# Editing a minibinder against a DUF6036 domain-containing protein

The target is a DUF6036 domain-containing protein from Myxococcota. Every structure and every effect on binding described here comes from computation, with no experiment behind it.

Target sequence: MTLLEQLAGIVRTLDAAGIEYGLVGGLAVAVWGAPRATQDIDLLVRPEAVDPIMAAVEPLGFRFRALPMTFRDGMQLQRVSKLDDGTLLTLDLLLVNENLESVWASRKPLEVSELDGASVWVISREALIQMKAAAGRPQDALDIQNLEEQDR

Starting design: VKYSIEKVRRLLERFSERISEKYLKALLRFLEGDPDEEELKKYLSPYFTEENWKKLIEAARKVKEYIKKYGEIDEELLALLASFIFVPPR

Predicted starting complex, target first:
Amino acid sequence: MTLLEQLAGIVRTLDAAGIEYGLVGGLAVAVWGAPRATQDIDLLVRPEAVDPIMAAVEPLGFRFRALPMTFRDGMQLQRVSKLDDGTLLTLDLLLVNENLESVWASRKPLEVSELDGASVWVISREALIQMKAAAGRPQDALDIQNLEEQDR
Amino acid sequence: VKYSIEKVRRLLERFSERISEKYLKALLRFLEGDPDEEELKKYLSPYFTEENWKKLIEAARKVKEYIKKYGEIDEELLALLASFIFVPPR
């Protein structure tokens, strides 16, 4: 099963359960038309949605729950993984905090042609650039450049 | 359900371009039952709270003892190992 097929299953499940999310990270860069190799699915979520999300995706095979993580900057992450065809696929739930409220508010539905036009909630291009600028990694600088070029 | 060491090794090796070679080697030592606690500390403790770091090290010691005894990983230990696949926040 491809990464995009995994995303479609997760999105369909969350939509059916009425659970809000926002696609972020490398897969969001790809959805905005700057495709690159990525191995993770990263979702921005409300903190109270974490337990409901983990329960909702468990039937899809996401049952390897990592330790909850709190970074020194206060960001919280809950990772849950799936073992699929010799691949460990990670779903990272990044918890909305005060610093991420504007990023959360930027979410919009985009139709993804690779998913037969299914809609995926994704943070805005501008918000994605802001998150990448804050991270400061070399790949983040490339992602920012590509996202700005696509905006033209 | 049990997972072969070779299957887990292949999973960890997918991160070779996203983390340092030293850290990848430290993760692969889980599969040999001899986790490199000092390299894990060097890599993880700058990013995580002291409480999270202490939980991660305790978990590494459990993985070490289990692999030494059984030579394989169950689902609980695979989930715990996934906590050590650190990718900086996006």

The 90-residue binder lays helices 3 to 5 along target residues 63 to 72. Binder Tyr47 and Thr49 pair backbones with target Arg72 and Thr70, while nonpolar side chains cover target Phe64, Leu67, Met69 and Phe71. On helix 1, binder Arg18 forms a salt bridge with target Asp40, and the binder's tail reaches target Arg137.

Each variant edits the binder and is compared with the reference, the best design so far.

## 1. Positions 82 and 90

Changing alanine 82 to serine and arginine 90 to phenylalanine outperforms the start by a wide margin in silico, and this variant becomes the reference. At the binder's tip, Arg90 only grazed the target, whereas Phe90 rests on target Met75 and Leu94 and makes a backbone hydrogen bond to target Arg137. Binder Ser82 retains the backbone bond to target Arg79. Covering a nonpolar patch plausibly helps, though the edits are not separated.

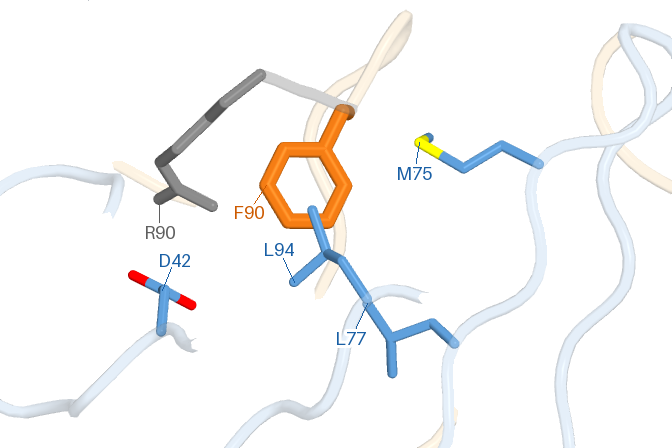
Arginine 90 to phenylalanine near target Met75 and Leu94, with the old binder overlaid on the new pose, the old side chain gray, the new one orange and target residues blue. These views use one predicted model apiece and draw its polar contacts as dashes; only those that persist from model to model count as bonds in the text.

## 2. Positions 75, 79, 80 and 83

Glutamate 75 to glutamine, alanine 79 to methionine, leucine 80 to phenylalanine and serine 83 to asparagine are together computed to be strongly unfavorable. The first three keep their partners, target Phe64 and Leu67. Binder Asn83 loses serine's hydrogen bond to the target Leu67 backbone and lies against target Ala66 and Met69. This face of helix 5 may have little room for added bulk.

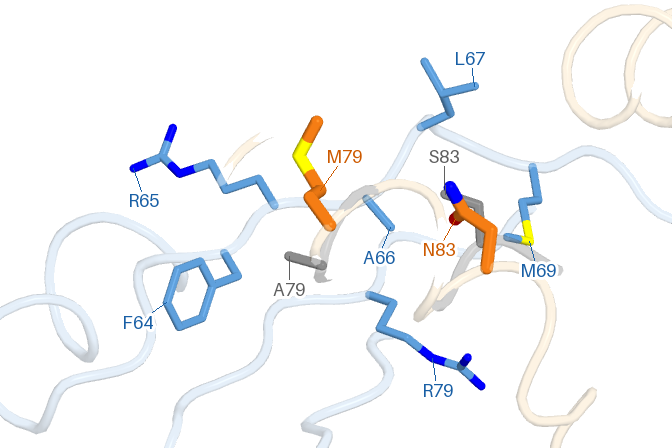
Alanine 79 to methionine and serine 83 to asparagine near target Phe64, Ala66, Leu67 and Met69.

## 3. Positions 11, 76, 79 and 86

With leucine 11 to methionine, glutamate 76 to proline, alanine 79 to valine and phenylalanine 86 to arginine, the variant underperforms badly in silico. Binder Arg86 gives up the ring contact with target Phe71 for salt bridges to target Asp42 and Asp92, but approaches the like-charged target Arg79. Binder Met11 gains packing and Val79 still meets target Phe64. Proline could also disturb helix 5, so the cause is uncertain.

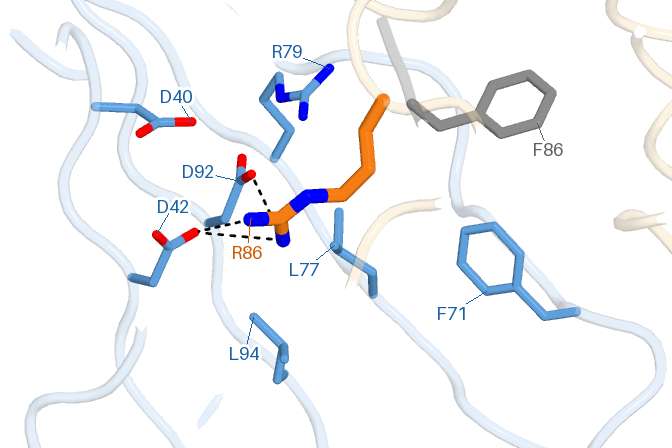
Phenylalanine 86 to arginine among target Asp42, Phe71, Arg79 and Asp92.

## 4. Positions 83 and 90

Serine 83 to leucine with phenylalanine 90 to tryptophan is computed to be highly unfavorable. Binder Trp90 keeps phenylalanine's contacts, but Leu83 trades the hydrogen bond to target Leu67 for packing on target Ala66. Binder residues 47 and 48 also lose backbone bonds to target Arg72, suggesting that the larger side chains shift the fit.

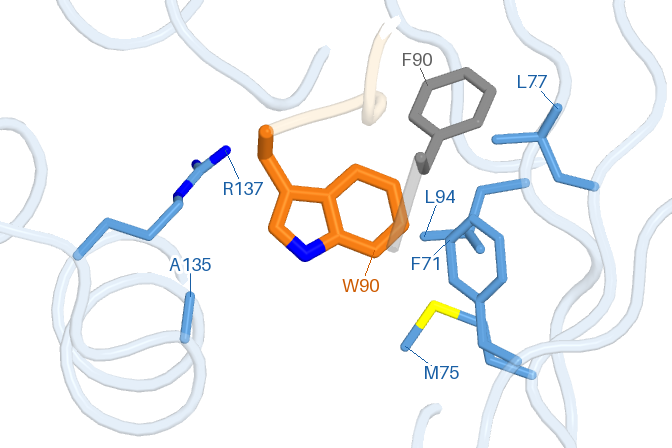
Phenylalanine 90 to tryptophan near target Met75, Leu94 and Arg137, with the old binder overlaid on the new pose.

## 5. Positions 3 and 7

Tyrosine 3 to glutamate plus lysine 7 to asparagine greatly underperforms the reference in silico. Binder Tyr3 only brushed target Leu83, and neither new residue holds a contact. The contacts do not explain a loss this large.

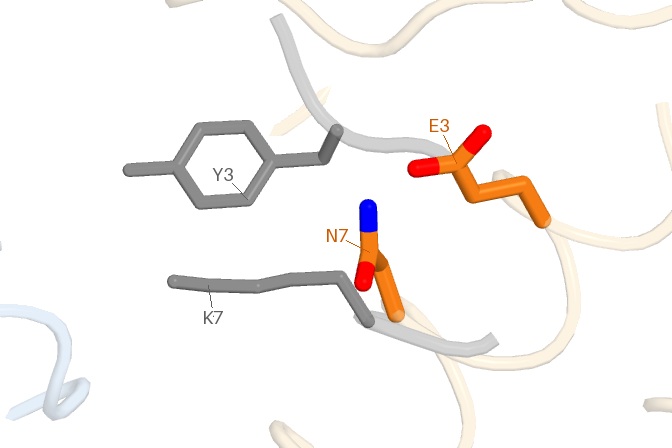
Tyrosine 3 to glutamate and lysine 7 to asparagine, with the old binder overlaid on the new pose and no target residue near enough to draw.

## 6. Positions 45 and 52

Serine 45 to alanine and asparagine 52 to histidine are computed to be about neutral, so the reference stays. Binder residue 45 bonds to target Arg72 through its backbone, which alanine preserves. Binder His52 keeps the hydrogen bond to the target Pro68 backbone but drops the one to target Thr70.

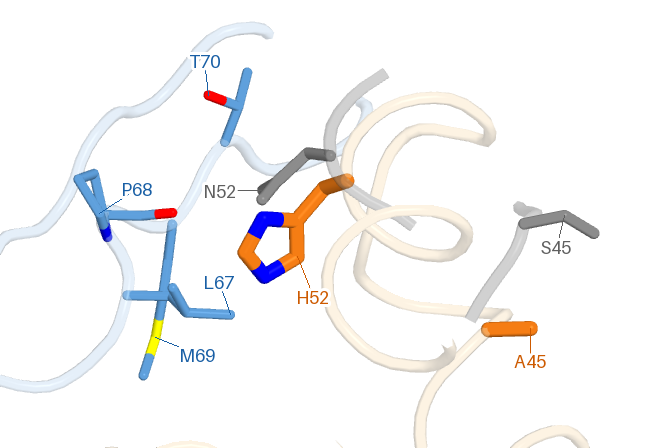
Asparagine 52 to histidine and serine 45 to alanine, with target Pro68, Met69 and Thr70.

## 7. Positions 18, 75, 80 and 82

Arginine 18 to asparagine, glutamate 75 to leucine, leucine 80 to isoleucine and serine 82 to aspartate together underperform sharply in silico. Binder Asn18 loses the salt bridge to target Asp40, one plausible cause. Binder Asp82 gains a bridge to target Arg79, Leu75 adds packing on target Leu83 and Ile80 stays on target Leu67, yet these do not rescue the variant.

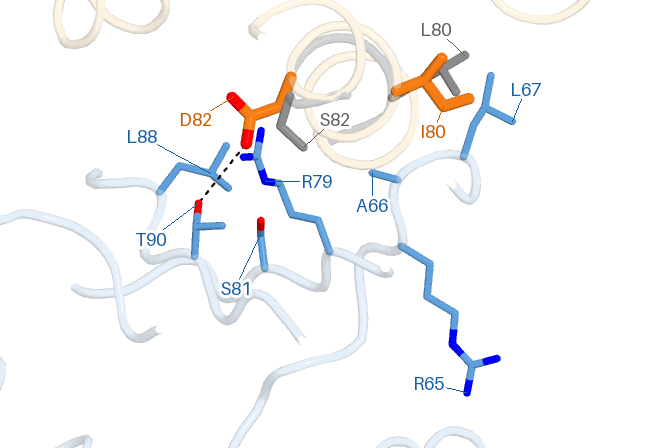
Serine 82 to aspartate and leucine 80 to isoleucine near target Leu67 and Arg79.

## 8. Positions 17 and 90

Glutamate 17 to aspartate with phenylalanine 90 to leucine performs on a par with the reference in silico and is not kept. Binder Asp17 just grazes target Gln39. Binder Leu90 retains the backbone bond to target Arg137 but leaves target Met75 and Leu94, so that particular packing appears dispensable.

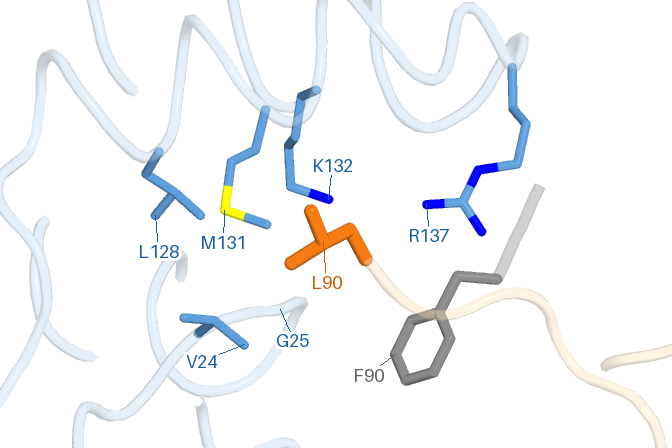
Phenylalanine 90 to leucine near target Gly25, Met131 and Arg137, with the old binder overlaid on the new pose.

## 9. Positions 59 and 85

The pairing of alanine 59 to arginine and isoleucine 85 to tyrosine is computed to be very unfavorable. Binder Arg59 now presses on target Leu67 and Tyr85 on target Leu88, while binder Leu80 loses its hold on target Leu67. The long, charged arginine may displace a better-suited nonpolar contact.

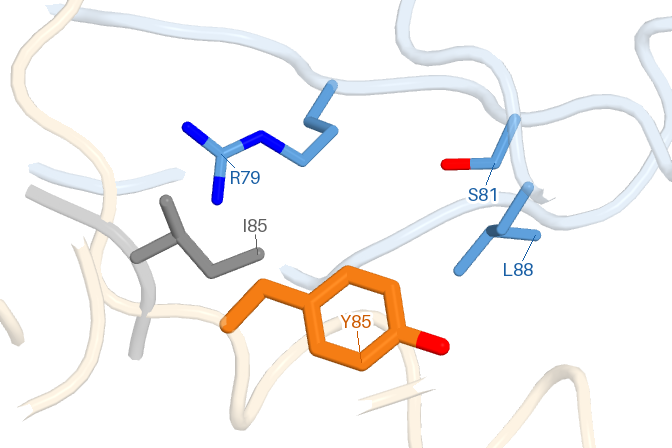
Isoleucine 85 to tyrosine beside target Arg79, Ser81 and Leu88.

## 10. Positions 56 and 87

Leucine 56 to histidine and valine 87 to lysine are computed to be favorable, and both enter the reference. Binder Val87 had no lasting contact, whereas Lys87 forms salt bridges with target Asp40 and Asp42. Binder His56 sits against target Leu67, which leucine only skimmed in the previous reference. Either gain could offset the lost backbone bond from binder Phe90 to target Arg137.

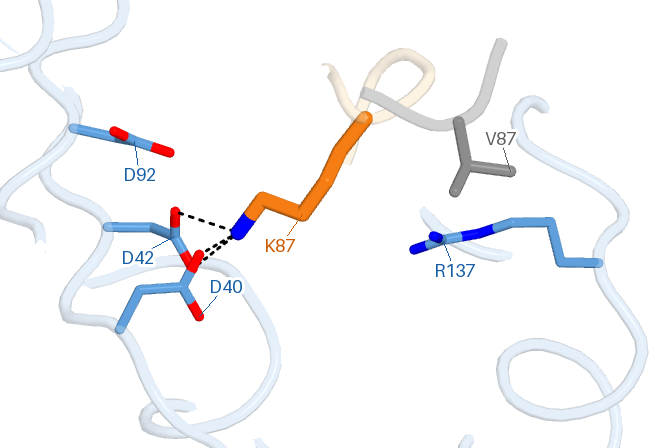
Valine 87 to lysine near target Asp40, Asp42 and Asp92.

## 11. Positions 46, 79, 83 and 89

A variant carrying proline 46 to lysine, alanine 79 to glycine, serine 83 to glycine and proline 89 to tyrosine outperforms the reference in silico and replaces it. The glycines give up packing on target Phe64 and Leu67, along with serine's hydrogen bond. Binder Tyr89 loses proline's contact with target Met75, and Lys46 hardly meets the target. Elsewhere, binder Tyr3, Arg18 and Tyr47 gain packing on target Phe64, Gln39 and Phe71, respectively. Smaller residues on helix 5 may let the binder settle differently.

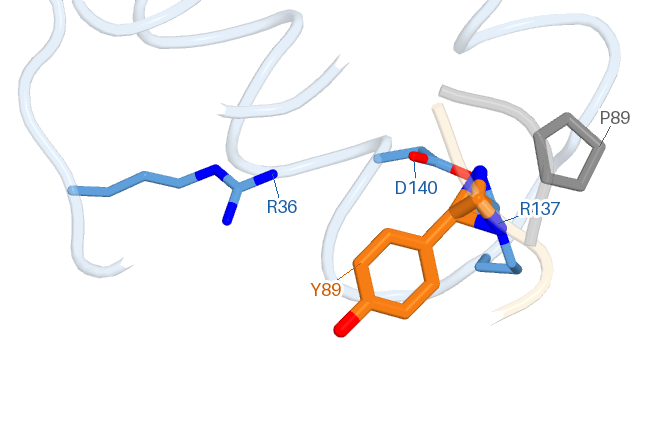
Proline 89 to tyrosine, with target Arg36, Arg137 and Asp140 and the old binder overlaid on the new pose.

## 12. Positions 19 and 85

Isoleucine 19 to valine and isoleucine 85 to leucine leave predicted binding essentially unchanged, and the reference stands. Binder residue 19 remains off the interface. Binder residue 85 bonds to target Arg79 through its backbone, which a similar side chain leaves intact.

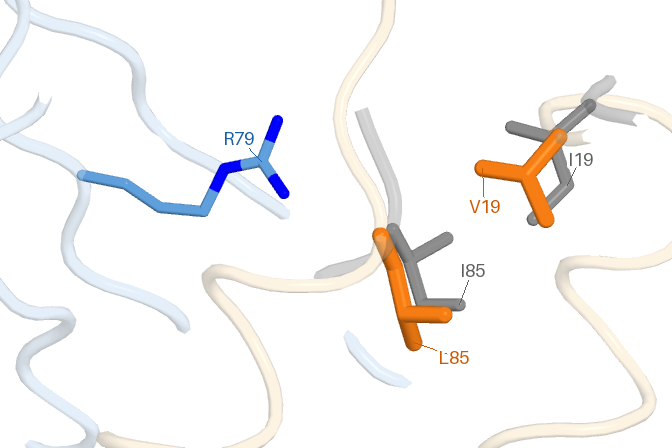
Isoleucine 85 to leucine and isoleucine 19 to valine, with target Arg79.

## 13. Positions 3 and 48

Tyrosine 3 to phenylalanine with phenylalanine 48 to leucine roughly matches the reference in silico and is not adopted. Binder Phe3 still covers target Phe64 and Leu83, so the hydroxyl seems unnecessary. Binder Leu48 lets go of target Met69 but stays on target Phe71.

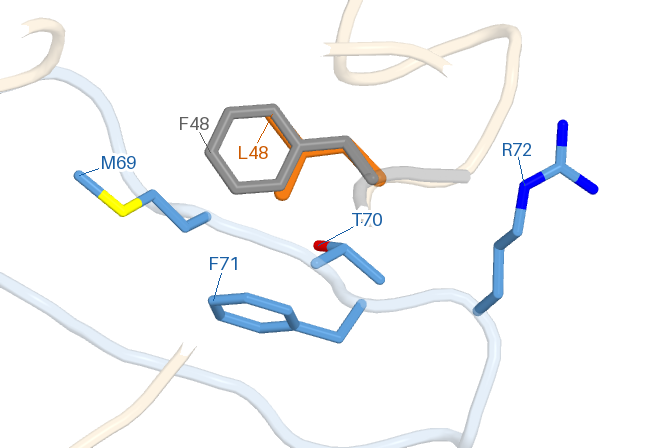
Phenylalanine 48 to leucine beside target Met69 and Phe71.

## 14. Positions 18, 52, 59 and 79

Arginine 18 to leucine, asparagine 52 to glutamine, alanine 59 to methionine and glycine 79 to serine are jointly computed to be strongly unfavorable. Binder Gln52 preserves both hydrogen bonds, and Met59 and Ser79 add packing on target Leu67 and Phe64. However, binder Leu18 cannot form the salt bridge to target Asp40, and Tyr3 leaves target Phe64. Lost charge pairing and crowding are both possible causes.

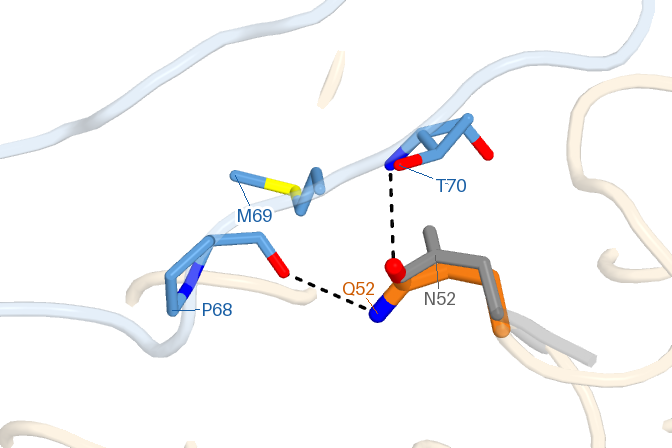
Asparagine 52 to glutamine beside target Pro68, Met69 and Thr70.

## 15. Positions 47 and 86

Tyrosine 47 to glutamine with phenylalanine 86 to aspartate underperforms in silico. Binder Gln47 maintains both the backbone pairing with target Arg72 and the contact with target Phe71. Binder Asp86 loses its contact with that ring, which likely suits a nonpolar partner better.

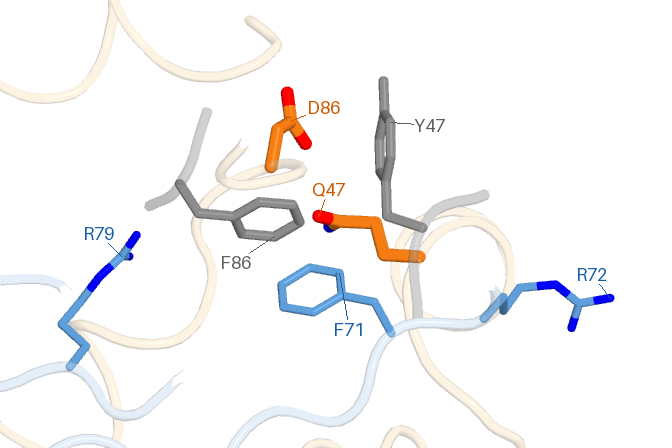
Tyrosine 47 to glutamine and phenylalanine 86 to aspartate near target Phe71 and Arg72.

## 16. Positions 11, 14, 48 and 86

Combining leucine 11 to glutamine, arginine 14 to threonine, phenylalanine 48 to tyrosine and phenylalanine 86 to aspartate is computed to be unfavorable. Binder Tyr48 keeps its packing, but Asp86 again leaves target Phe71. On helix 1, binder Gln11 loses target Leu83 and Thr14 loses target Thr87. New salt bridges elsewhere apparently cannot make up for the thinner packing.

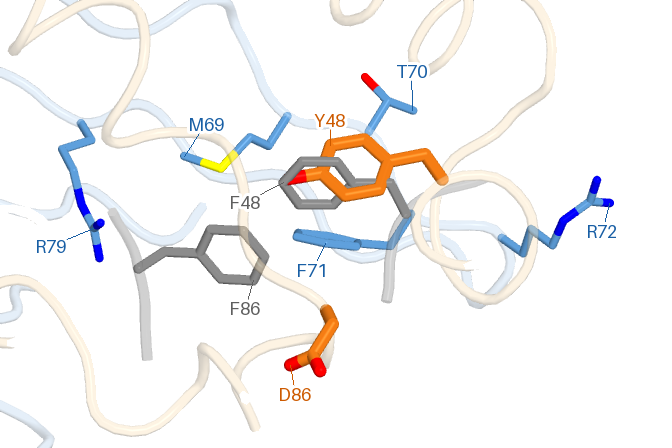
Phenylalanine 48 to tyrosine and phenylalanine 86 to aspartate around target Met69, Phe71 and Arg72.

## 17. Positions 82 and 88

With serine 82 to glutamate and proline 88 to alanine, the variant underperforms in silico. Binder Glu82 adds packing on target Arg79 and a hydrogen bond to target Ser81, but Ala88 loses the backbone bond to target Arg137. Removing proline may loosen the tail, or burying glutamate's charge may be costly.

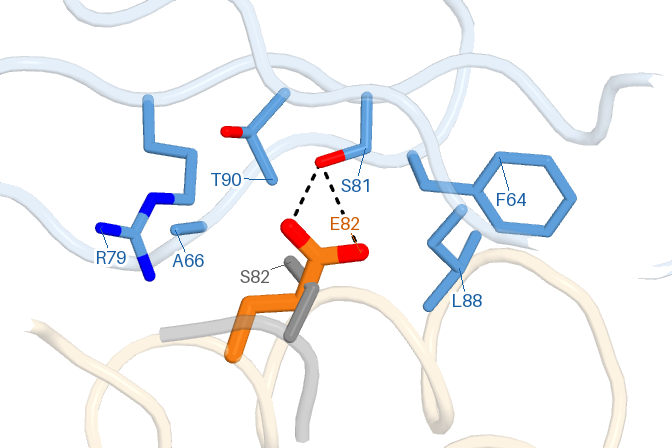
Serine 82 to glutamate near target Arg79 and Ser81.

## 18. Positions 46 and 52

Lysine 46 to glutamate and asparagine 52 to methionine are computed to be unfavorable. Binder residue 46 still only grazes target Arg72. Binder Met52 lies against target Pro68 and Met69 but cannot replace asparagine's hydrogen bonds to the target backbone, a likely cost. Binder Phe86 and Pro88 also lose their target contacts.

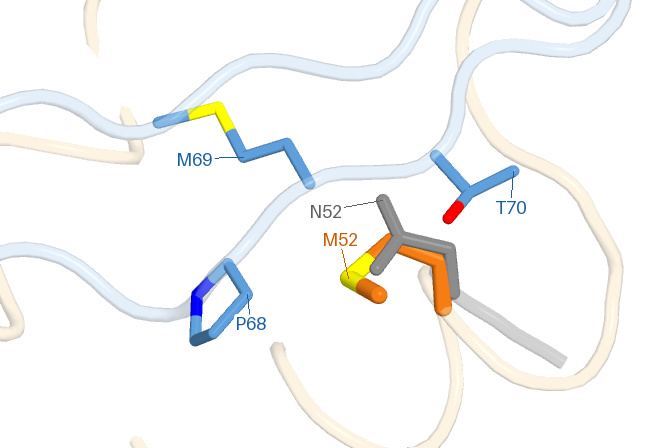
Asparagine 52 to methionine beside target Pro68, Met69 and Thr70.

## The best design and what the target asks for

The best design is variant 11, which carries the edits of variants 1 and 10 and far outperforms the start in silico.

Final design: VKYSIEKVRRLLERFSERISEKYLKALLRFLEGDPDEEELKKYLSKYFTEENWKKHIEAARKVKEYIKKYGEIDEELLGLLSGFIFKPYF

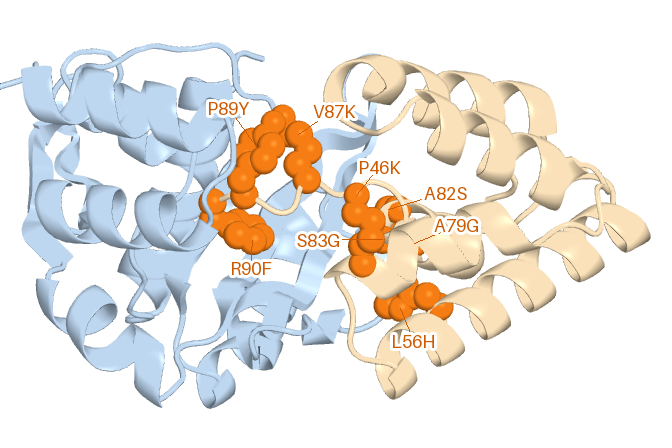
The final complex, with the target pale blue, the binder pale orange and side chains that differ from the start as orange spheres.

The modelled interface is confident, but edits always came in groups, so single-position preferences are inferences.

The predictions favor keeping binder residues 47 and 49 paired with the target backbone, with a hydrogen-bond donor such as asparagine or histidine at 52. They favor nonpolar cover: phenylalanine at 86 and phenylalanine or leucine at 48 for target Phe71, an aromatic ring at 3 for target Phe64 and Leu83, and leucines at 11, 78 and 80. Phenylalanine or leucine suits position 90, although its partners vary, with Phe90 ending on target Gly25 and Met131.

Near target Asp40, the predictions favor arginine at binder position 18. Lysine at 87 also arrived with a gain, though its salt bridges are not among the final model's steady contacts. Small residues are preferred at binder positions 59, 79, 82 and 83. Bulk at those sites, an acid at 82, a charge at 86 and removal of Arg18 appeared only in variants computed to be unfavorable, even when they brought new contacts.